User: The target is a Pseudomonas tail assembly chaperone: MAKISFQQNPTFKVDVEIPRVGGSAVKVPFTFNYLNRDQLAEFTDAEIQYSKEISDLIKDEQPSVKEVSAKAEEFQFDQLKKAINSWGFSEDLTDDNLRAVIRSAVAVPIAILDAYKGAYNKAREGNLPA

The starting nanobody, numbered sequentially, is: EVQLVESGGGLVQPGGSLRLSCTTSTSLLSVYIMGWYRQAPGKQRELVASILSSGVKGYADSMKGRFTISRDNARNTVFLEMNNLTTEDTAVYYCNAAVANSQGYIVAYWGQGTQVTVSS

This is the structural model for those sequences.
């Protein structure tokens, strides 16, 4: 009889609906890194801190759209670099190509991050008490 | 230029719950961030919760676990669900939205506020 390990797989696969300008969304397969509970907490804390920083910047100053967009792109780069193991785009997964994907359309990095977080939320909803 | 209308405030007993609503005159798809702030008498206005266009949420530490921010893009409305209220939550609650102006700057707009009173 085979023994069952408590270790989780280091990655999981998700088909991500990627928005396309002027067209229908396209499904792109992604492999995402599994983050353990501590790593996921750090990932979530970074989101909360980023939200506070943007709120304070806008409340206290009148920043340009370009300035806010640049901060969003850098935050999304940091998060996606942690989340993505591999992707189904024809281009290689490199830092330059990841930045190009983020800059290609506002909705694209959001869709990828939502898909990543959605996979964890579905697992937690099935395992959490009411 | 952008108008915000809060509703849902009122009088509630300690331990009670309220749901605040904020409806914008513009599409939430064009709003970078929506937030709830509050101001008690004699105190400075403080952040309660925020939600970015990306869906990322922020909460002040003292509200953690009791308050939830959400949005309904179809109705151009942002909600604040407030649970386990105490007298310390008594304040005027303001909705805030940040939108790009015609000169390429992001400007915050404020609602008129809605009173929340927690009293036995």
């Amino acid at each position: 009889m085979a023994k069952i390990s408590f270790q989780q797989n280091p990655t999981f696969k998700v088909d991500v609906e990627i928005p396309r300008v002027g067209g229908s969304a396209v499904k792109v397969p992604f492999t995402f890194n599994y983050l353990n509970r501590d790593q996921l907490a750090e990932f979530t804390d970074a989101e909360i801190q980023y939200s506070k920083e943007i709120s304070d910047l806008i409340k206290d100053e009148q920043p340009s759209v370009k300035e806010v967009s640049a901060k969003a792109e850098e935050f999304q780069f940091d998060q996606l670099k942690k989340a993505i193991n591999s992707w189904g785009f024809s281009e290689d997964l490199t830092d330059d190509n990841l930045r190009a994907v983020i800059r290609s359309a506002v909705a694209v990095p959001i869709a990828i991050l939502d898909a990543y977080k959605g996979a964890y939320n579905k697992a937690r909803e099935g395992n959490l008490p009411a | 230029e952008v108008q915000l209308v809060e509703s849902g405030g009122g009088l509630v007993q300690p331990g009670g719950s309220l749901r605040l609503s904020c409806t914008t005159s513009t599409s939430l798809l064009s709003v970078y961030i929506m937030g709830w702030y509050r101001q008690a008498p004699g105190k400075q206005r403080e952040l309660v919760a925020s939600i970015l266009s990306s869906g990322v949420k922020g909460y002040a530490d003292s509200m953690k676990g009791r308050f939830t921010i959400s949005r309904d893009n179809a109705r151009n409305t942002v909600f604040l669900e407030m649970n386990n209220l105490t007298t310390e939550d008594t304040a005027v609650y303001y909705c805030n939205a940040a939108v790009a102006n015609s000169q390429g700057y992001i400007v915050a707009y404020w609602g008129q506020g809605t009173q929340v009173t927690v009293s036995s």

Expert: All structures and binding effects here are computed predictions, not measurements.

User: Take Leu52Asp, in the binder's CDR2. The starting design has no reliable pose, so the leucine has no assignable contacts. Predicted gain, loss, or wash?

Expert: A predicted loss. Aspartate trades a hydrophobic side chain for a charge, but the pose stays uncertain and offers no explanation.

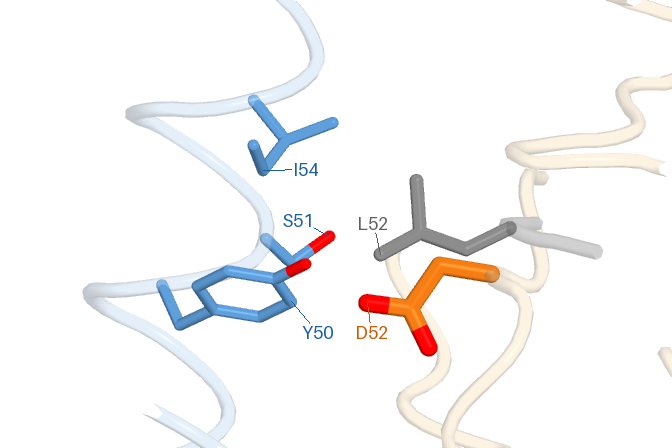
Leu52Asp near target Tyr50, Ser51 and Ile54, with the old side chain gray, the new one orange and target residues blue. In every panel, a dashed line is a polar contact in that particular model; the description keeps to bonds found in a majority of the models.

User: Leu52Ala+Val56Pro+Ile106Val alters CDR2 and CDR3, again without known contacts. True or false: predicted binding falls below the running best.

Expert: False; it is about the same, still without a settled pose. The starting design stays.

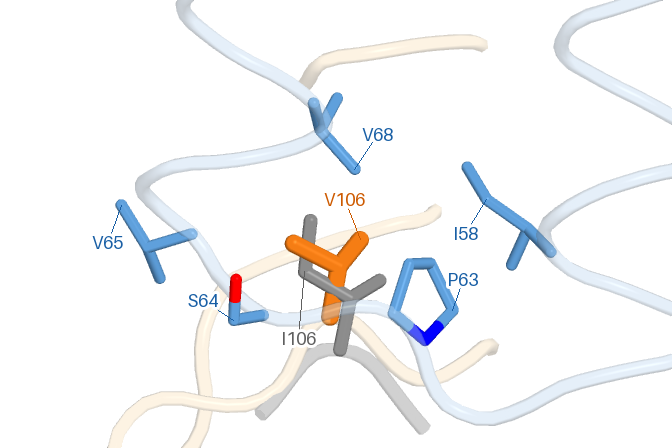
Ile106Val with target Ile58, Pro63, Ser64, Val65 and Val68.

User: Would Ala98Met, at a CDR3 alanine with no known partner, be expected to raise or lower binding?

Expert: Lower it, most likely. Methionine is longer, but I cannot say what it meets.

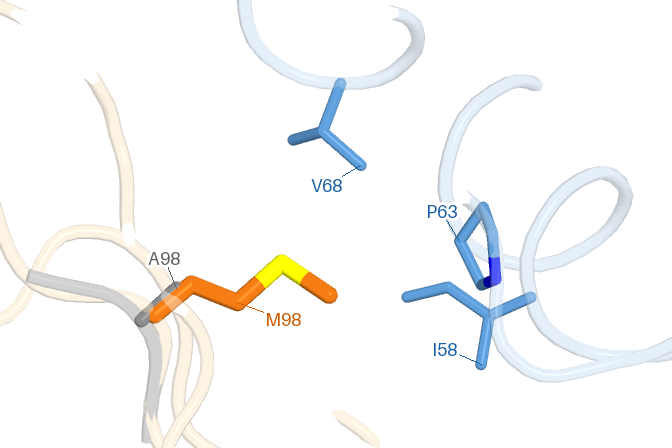
Ala98Met with target Ile58, Pro63 and Val68, the old binder overlaid on the new pose.

User: Quick check on Tyr32Trp+Gly104Asp+Ile106Asp, at similarly unplaced positions in CDR1 and CDR3: gain, loss, or wash?

Expert: A computed loss. A larger ring and two negative charges arrive together, with no dependable contacts to separate their effects.

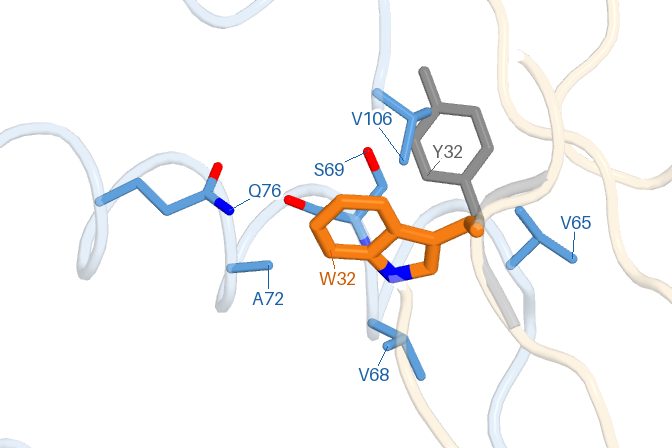
Tyr32Trp with target Val65, Val68, Ser69, Ala72, Gln76 and Val106, the old binder overlaid on the new pose.

User: Binder Tyr59, in CDR2, has no established contacts either. True or false: Tyr59Leu weakens predicted binding.

Expert: False; it is expected to bind about as well without the aromatic ring. Placement remains unresolved.

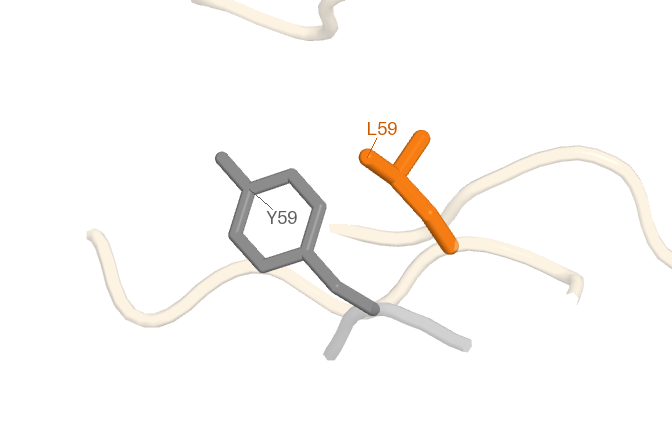
Tyr59Leu, with no target residue close enough to draw.

User: Should Ile106Leu raise or lower modelled binding? The isoleucine's partners are unknown.

Expert: Lower it, most likely. The edit only moves a side-chain branch, so shape may matter, though no trustworthy pose supports that inference.

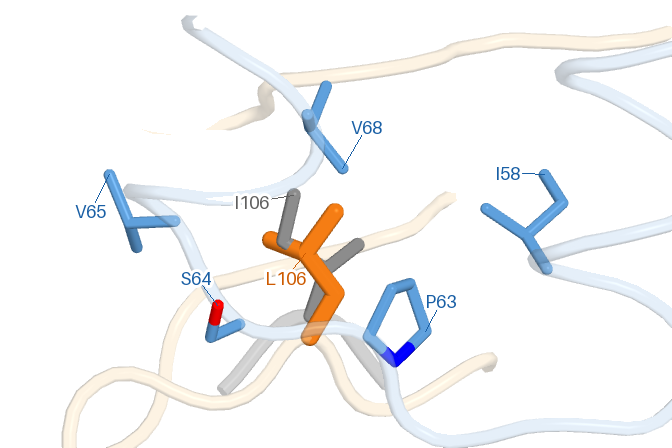
Ile106Leu with target Ile58, Pro63, Ser64, Val65 and Val68.

User: Tyr32Val+Ala100Ile shrinks one unplaced binder residue and enlarges another. Gain, loss, or wash?

Expert: A predicted wash, with the docking still unclear. The edits could be neutral or could cancel.

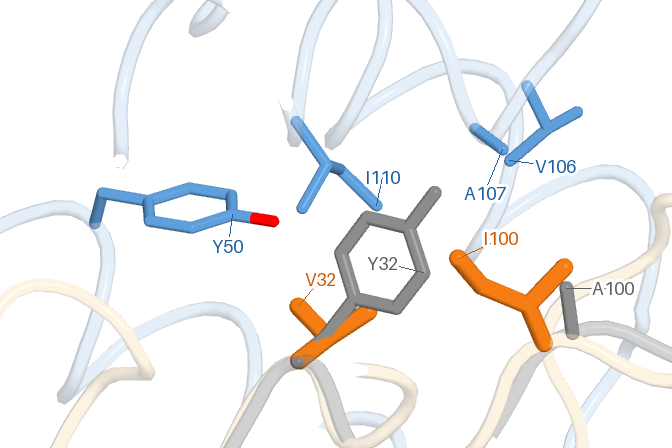
Tyr32Val+Ala100Ile with target Tyr50, Val106, Ala107 and Ile110, the old binder overlaid on the new pose.

User: Tyr32Met+Tyr59Lys+Gly104Ser touches all three CDRs, with no prior contacts to go on. True or false: expected binding drops.

Expert: False; it is roughly unchanged, and no firm pose emerges.

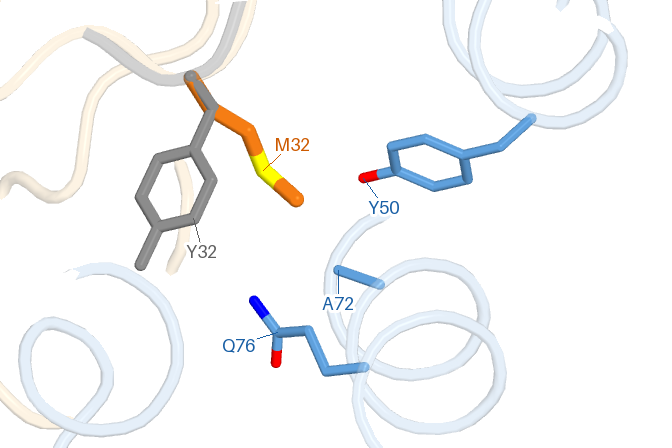
Tyr32Met with target Tyr50, Ala72 and Gln76, the old binder overlaid on the new pose.

User: Would Ser50Arg+Gly58Ser+Gly104Ser, replacing small CDR2 and CDR3 residues with no defined partners, raise or lower predicted binding?

Expert: Lower it, most likely. No interpretable interface explains why, and the starting design remains the running best.

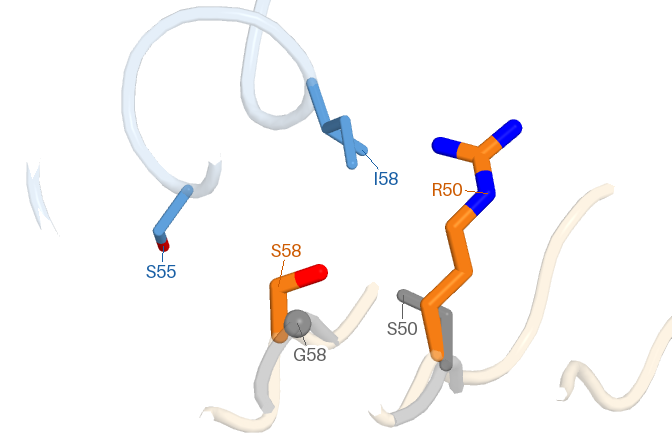
Ser50Arg+Gly58Ser with target Ser55 and Ile58, the old binder overlaid on the new pose.

User: Ser50Lys+Gly58Ile+Ala98His revisits three of those unplaced positions in CDR2 and CDR3. Gain, loss, or wash?

Expert: A predicted gain, and the new running best. A confident pose appears: binder Lys50 hydrogen-bonds to target Ser55, binder Ile58 rests against target Ile48 and Ser51, and binder His98 grazes target Ile58. Lysine's reach and isoleucine's nonpolar bulk plausibly anchor the nanobody on this helix, but no edit can be credited alone.

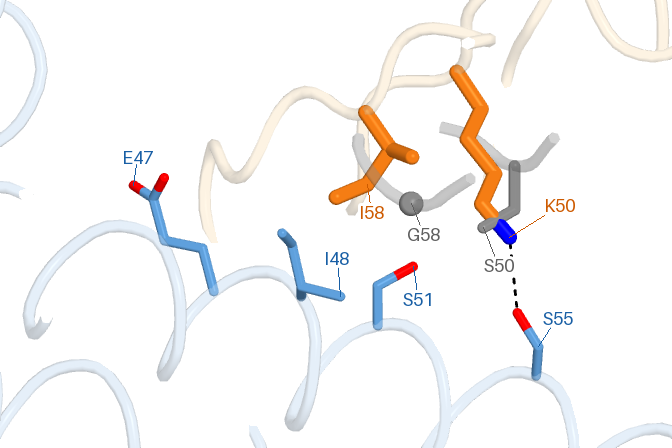
Ser50Lys+Gly58Ile with target Glu47, Ile48, Ser51 and Ser55.

User: In that design, CDR3's Tyr105 lies against Gln62 in a target loop. True or false: Tyr105Arg reduces predicted binding.

Expert: False; it is computed to bind far better and is carried forward. Arginine only brushes Gln62, the pose shifts, and binder Leu29 leaves target Val106. These contacts do not explain the large gain; perhaps a flexible, polar side chain lets the nanobody settle more favorably.

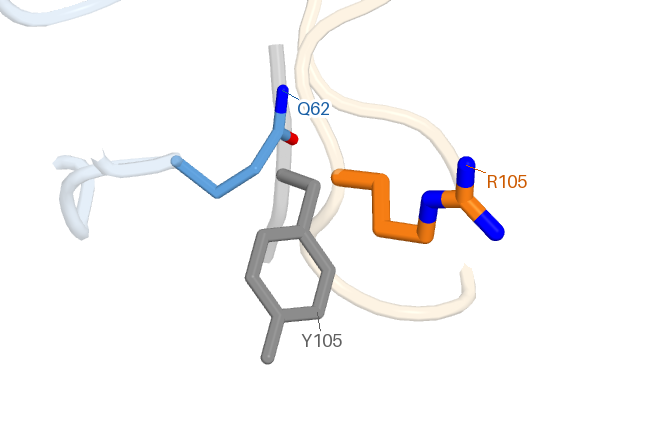
Tyr105Arg with target Gln62, the old binder overlaid on the new pose.

User: Binder Leu52 packs against target Tyr50, Ser51 and Ile54, while binder Ser53 just reaches target Val106 and Ile110. Would Leu52Val+Ser53Val be expected to raise or lower binding?

Expert: Lower it, and by a large margin. The pose moves, and binder Val53 meets target Ala72. Binder Val52 keeps target Tyr50 and Ser51 but loses target Ile54, as does binder Ile33. Shortening the leucine may loosen this hydrophobic patch, though either edit could be responsible.

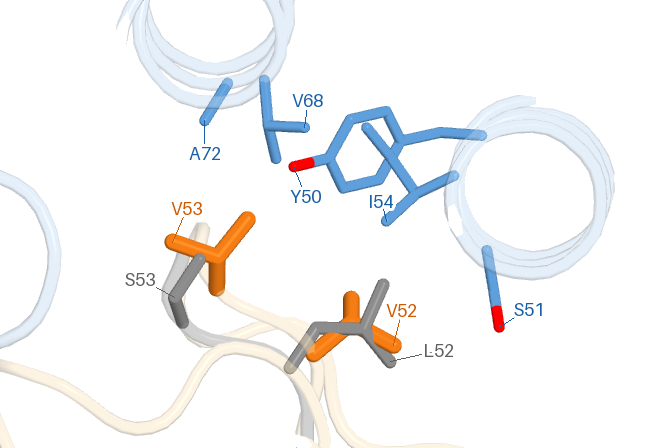
Leu52Val+Ser53Val with target Tyr50, Ser51, Ile54, Val68 and Ala72.

User: Next is Ser53Ile+Ser54Val. Binder Ser53 has those same faint contacts; binder Ser54 sits against target Tyr50 and Gln76, hydrogen-bonding to the first and making a backbone hydrogen bond with the second. Gain, loss, or wash?

Expert: A modelled gain, so this becomes the running best. Binder Ile53 packs against target Ile110, and binder Val54 nestles among target Tyr50, Ala72, Phe75 and Gln76. Binder Leu29 now meets target Val106 and Ala107, and binder Gly55's backbone hydrogen-bonds to target Lys117. Binder Val56 and Ile58 lose target Tyr50 and Ile48, respectively. Burying nonpolar surface probably outweighs the serine's lost hydrogen bonds.

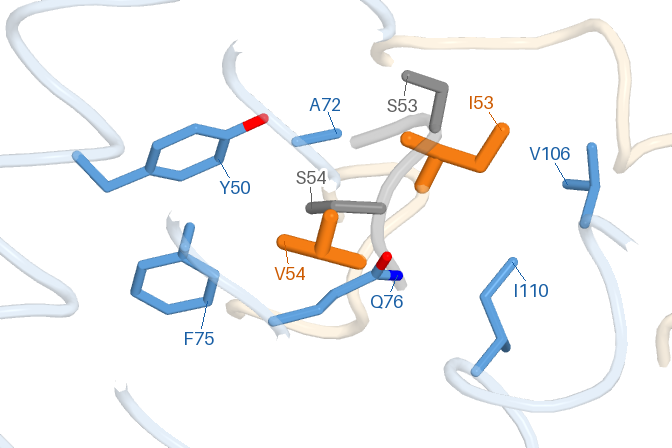
Ser53Ile+Ser54Val with target Tyr50, Ala72, Phe75, Gln76, Val106 and Ile110.

User: Val54Thr+Gly55Asn+Gly104Glu changes that valine, the glycine bonded to target Lys117, and a CDR3 glycine that shares a backbone hydrogen bond with target Val65. True or false: predicted binding weakens.

Expert: True, it is expected to bind less well. Binder Thr54 keeps valine's neighbors, binder Asn55 hydrogen-bonds to target Asp114, and binder Glu104 retains the backbone bond while packing against target Val65. Contacts appear elsewhere too, including a hydrogen bond from binder Tyr32 to target Ser69. However, binder framework Arg71 loses its salt bridge to Asp114, and binder Leu29 and Ala100 lose target Ala107 and Val65, respectively. Those losses may outweigh the additions.

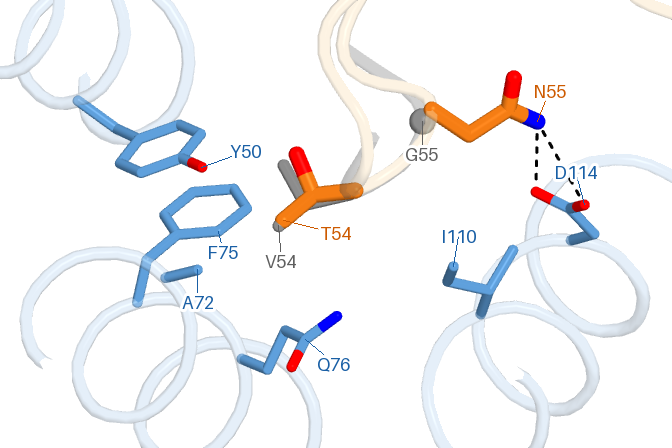
Val54Thr+Gly55Asn with target Tyr50, Ala72, Phe75, Gln76, Ile110 and Asp114.

User: Would Val54Thr alone, amid target Tyr50, Ala72, Phe75 and Gln76, raise or lower predicted binding?

Expert: Lower it, most likely. All those contacts persist, and binder Val56 regains target Tyr50. Threonine has valine's shape with a hydroxyl replacing a methyl, so the likely cost is burying a polar group in a largely nonpolar pocket. That also fits the earlier gain when serine was replaced.

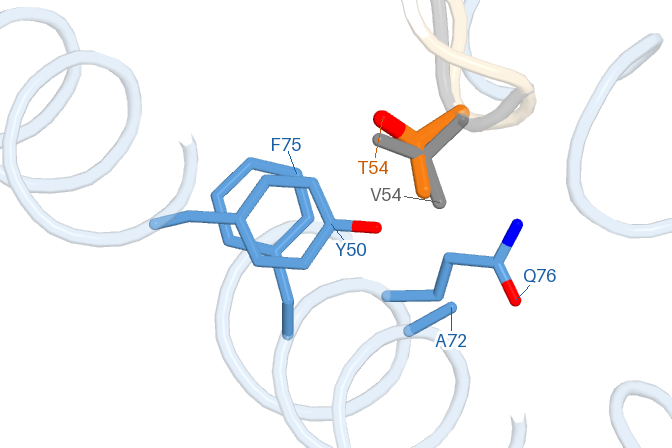
Val54Thr with target Tyr50, Ala72, Phe75 and Gln76.

User: And Gly55Glu, where glycine's backbone bonds to target Lys117: gain, loss, or wash?

Expert: A large predicted loss. The backbone bond survives, but glutamate presses against target Ile110 and Asp114, bringing negative charges together. Binder Arg71's salt bridge disappears, and new contacts from binder Tyr32 and Arg105 to target Ser69 and Ser64 do not compensate. The bridge also vanished in the asparagine variant, so a side chain here may crowd it out, with repulsion adding to glutamate's cost.

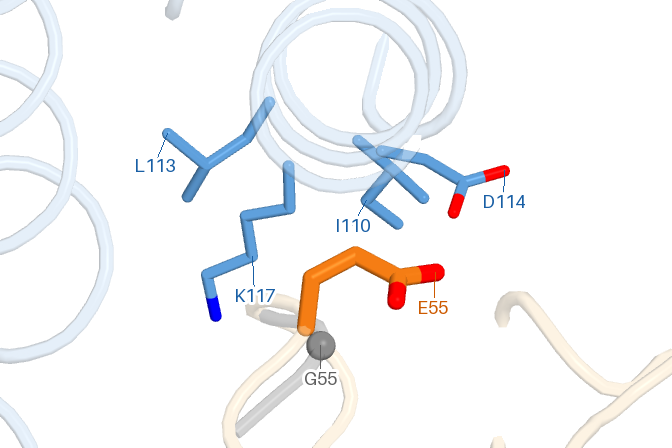
Gly55Glu with target Ile110, Leu113, Asp114 and Lys117.

User: Which design is best overall, and what does this target want?

Expert: The best carries Ser50Lys+Ser53Ile+Ser54Val+Gly58Ile+Ala98His+Tyr105Arg and is predicted to bind far better than the start, with a confident interface: EVQLVESGGGLVQPGGSLRLSCTTSTSLLSVYIMGWYRQAPGKQRELVAKILIVGVKIYADSMKGRFTISRDNARNTVFLEMNNLTTEDTAVYYCNAHVANSQGRIVAYWGQGTQVTVSS

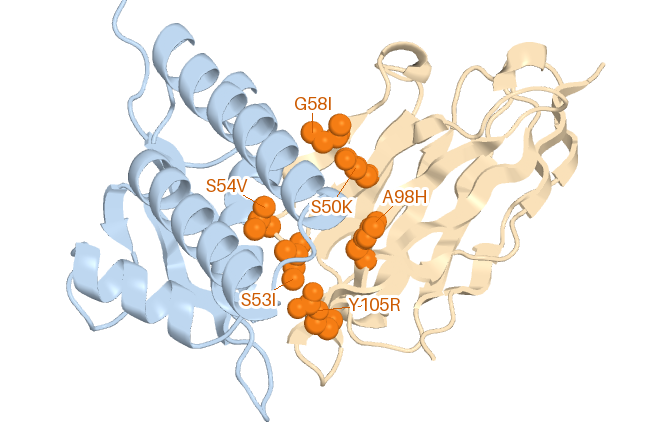
The whole final complex, with the target pale blue, the binder pale orange and side chains that differ from the start as orange spheres.

The predictions favor a hydrophobic CDR2 against the target's helices: binder Leu52 reaching target Ile54, binder Ile53 on target Ile110, binder Val54 beside target Tyr50 and Phe75, and binder Ile58 on target Ser51. Binder Ile33, His98 and Ile106 gather around target Ile58, while binder Tyr32 and Ala100 cover target Val65.

Polar links complete the interface. Binder Lys50 bonds to target Ser55, binder Arg71 pairs with target Asp114, and the backbones of binder Gly55 and Gly104 bond to target Lys117 and Val65. At binder position 105, arginine is strongly favored over tyrosine, and in this design it hydrogen-bonds to the backbone of target Gln62.

On the binder, the predictions argue against a hydroxyl at 54, against replacing Gly55, especially with an acid, and, more tentatively, against shortening Leu52 or making it acidic.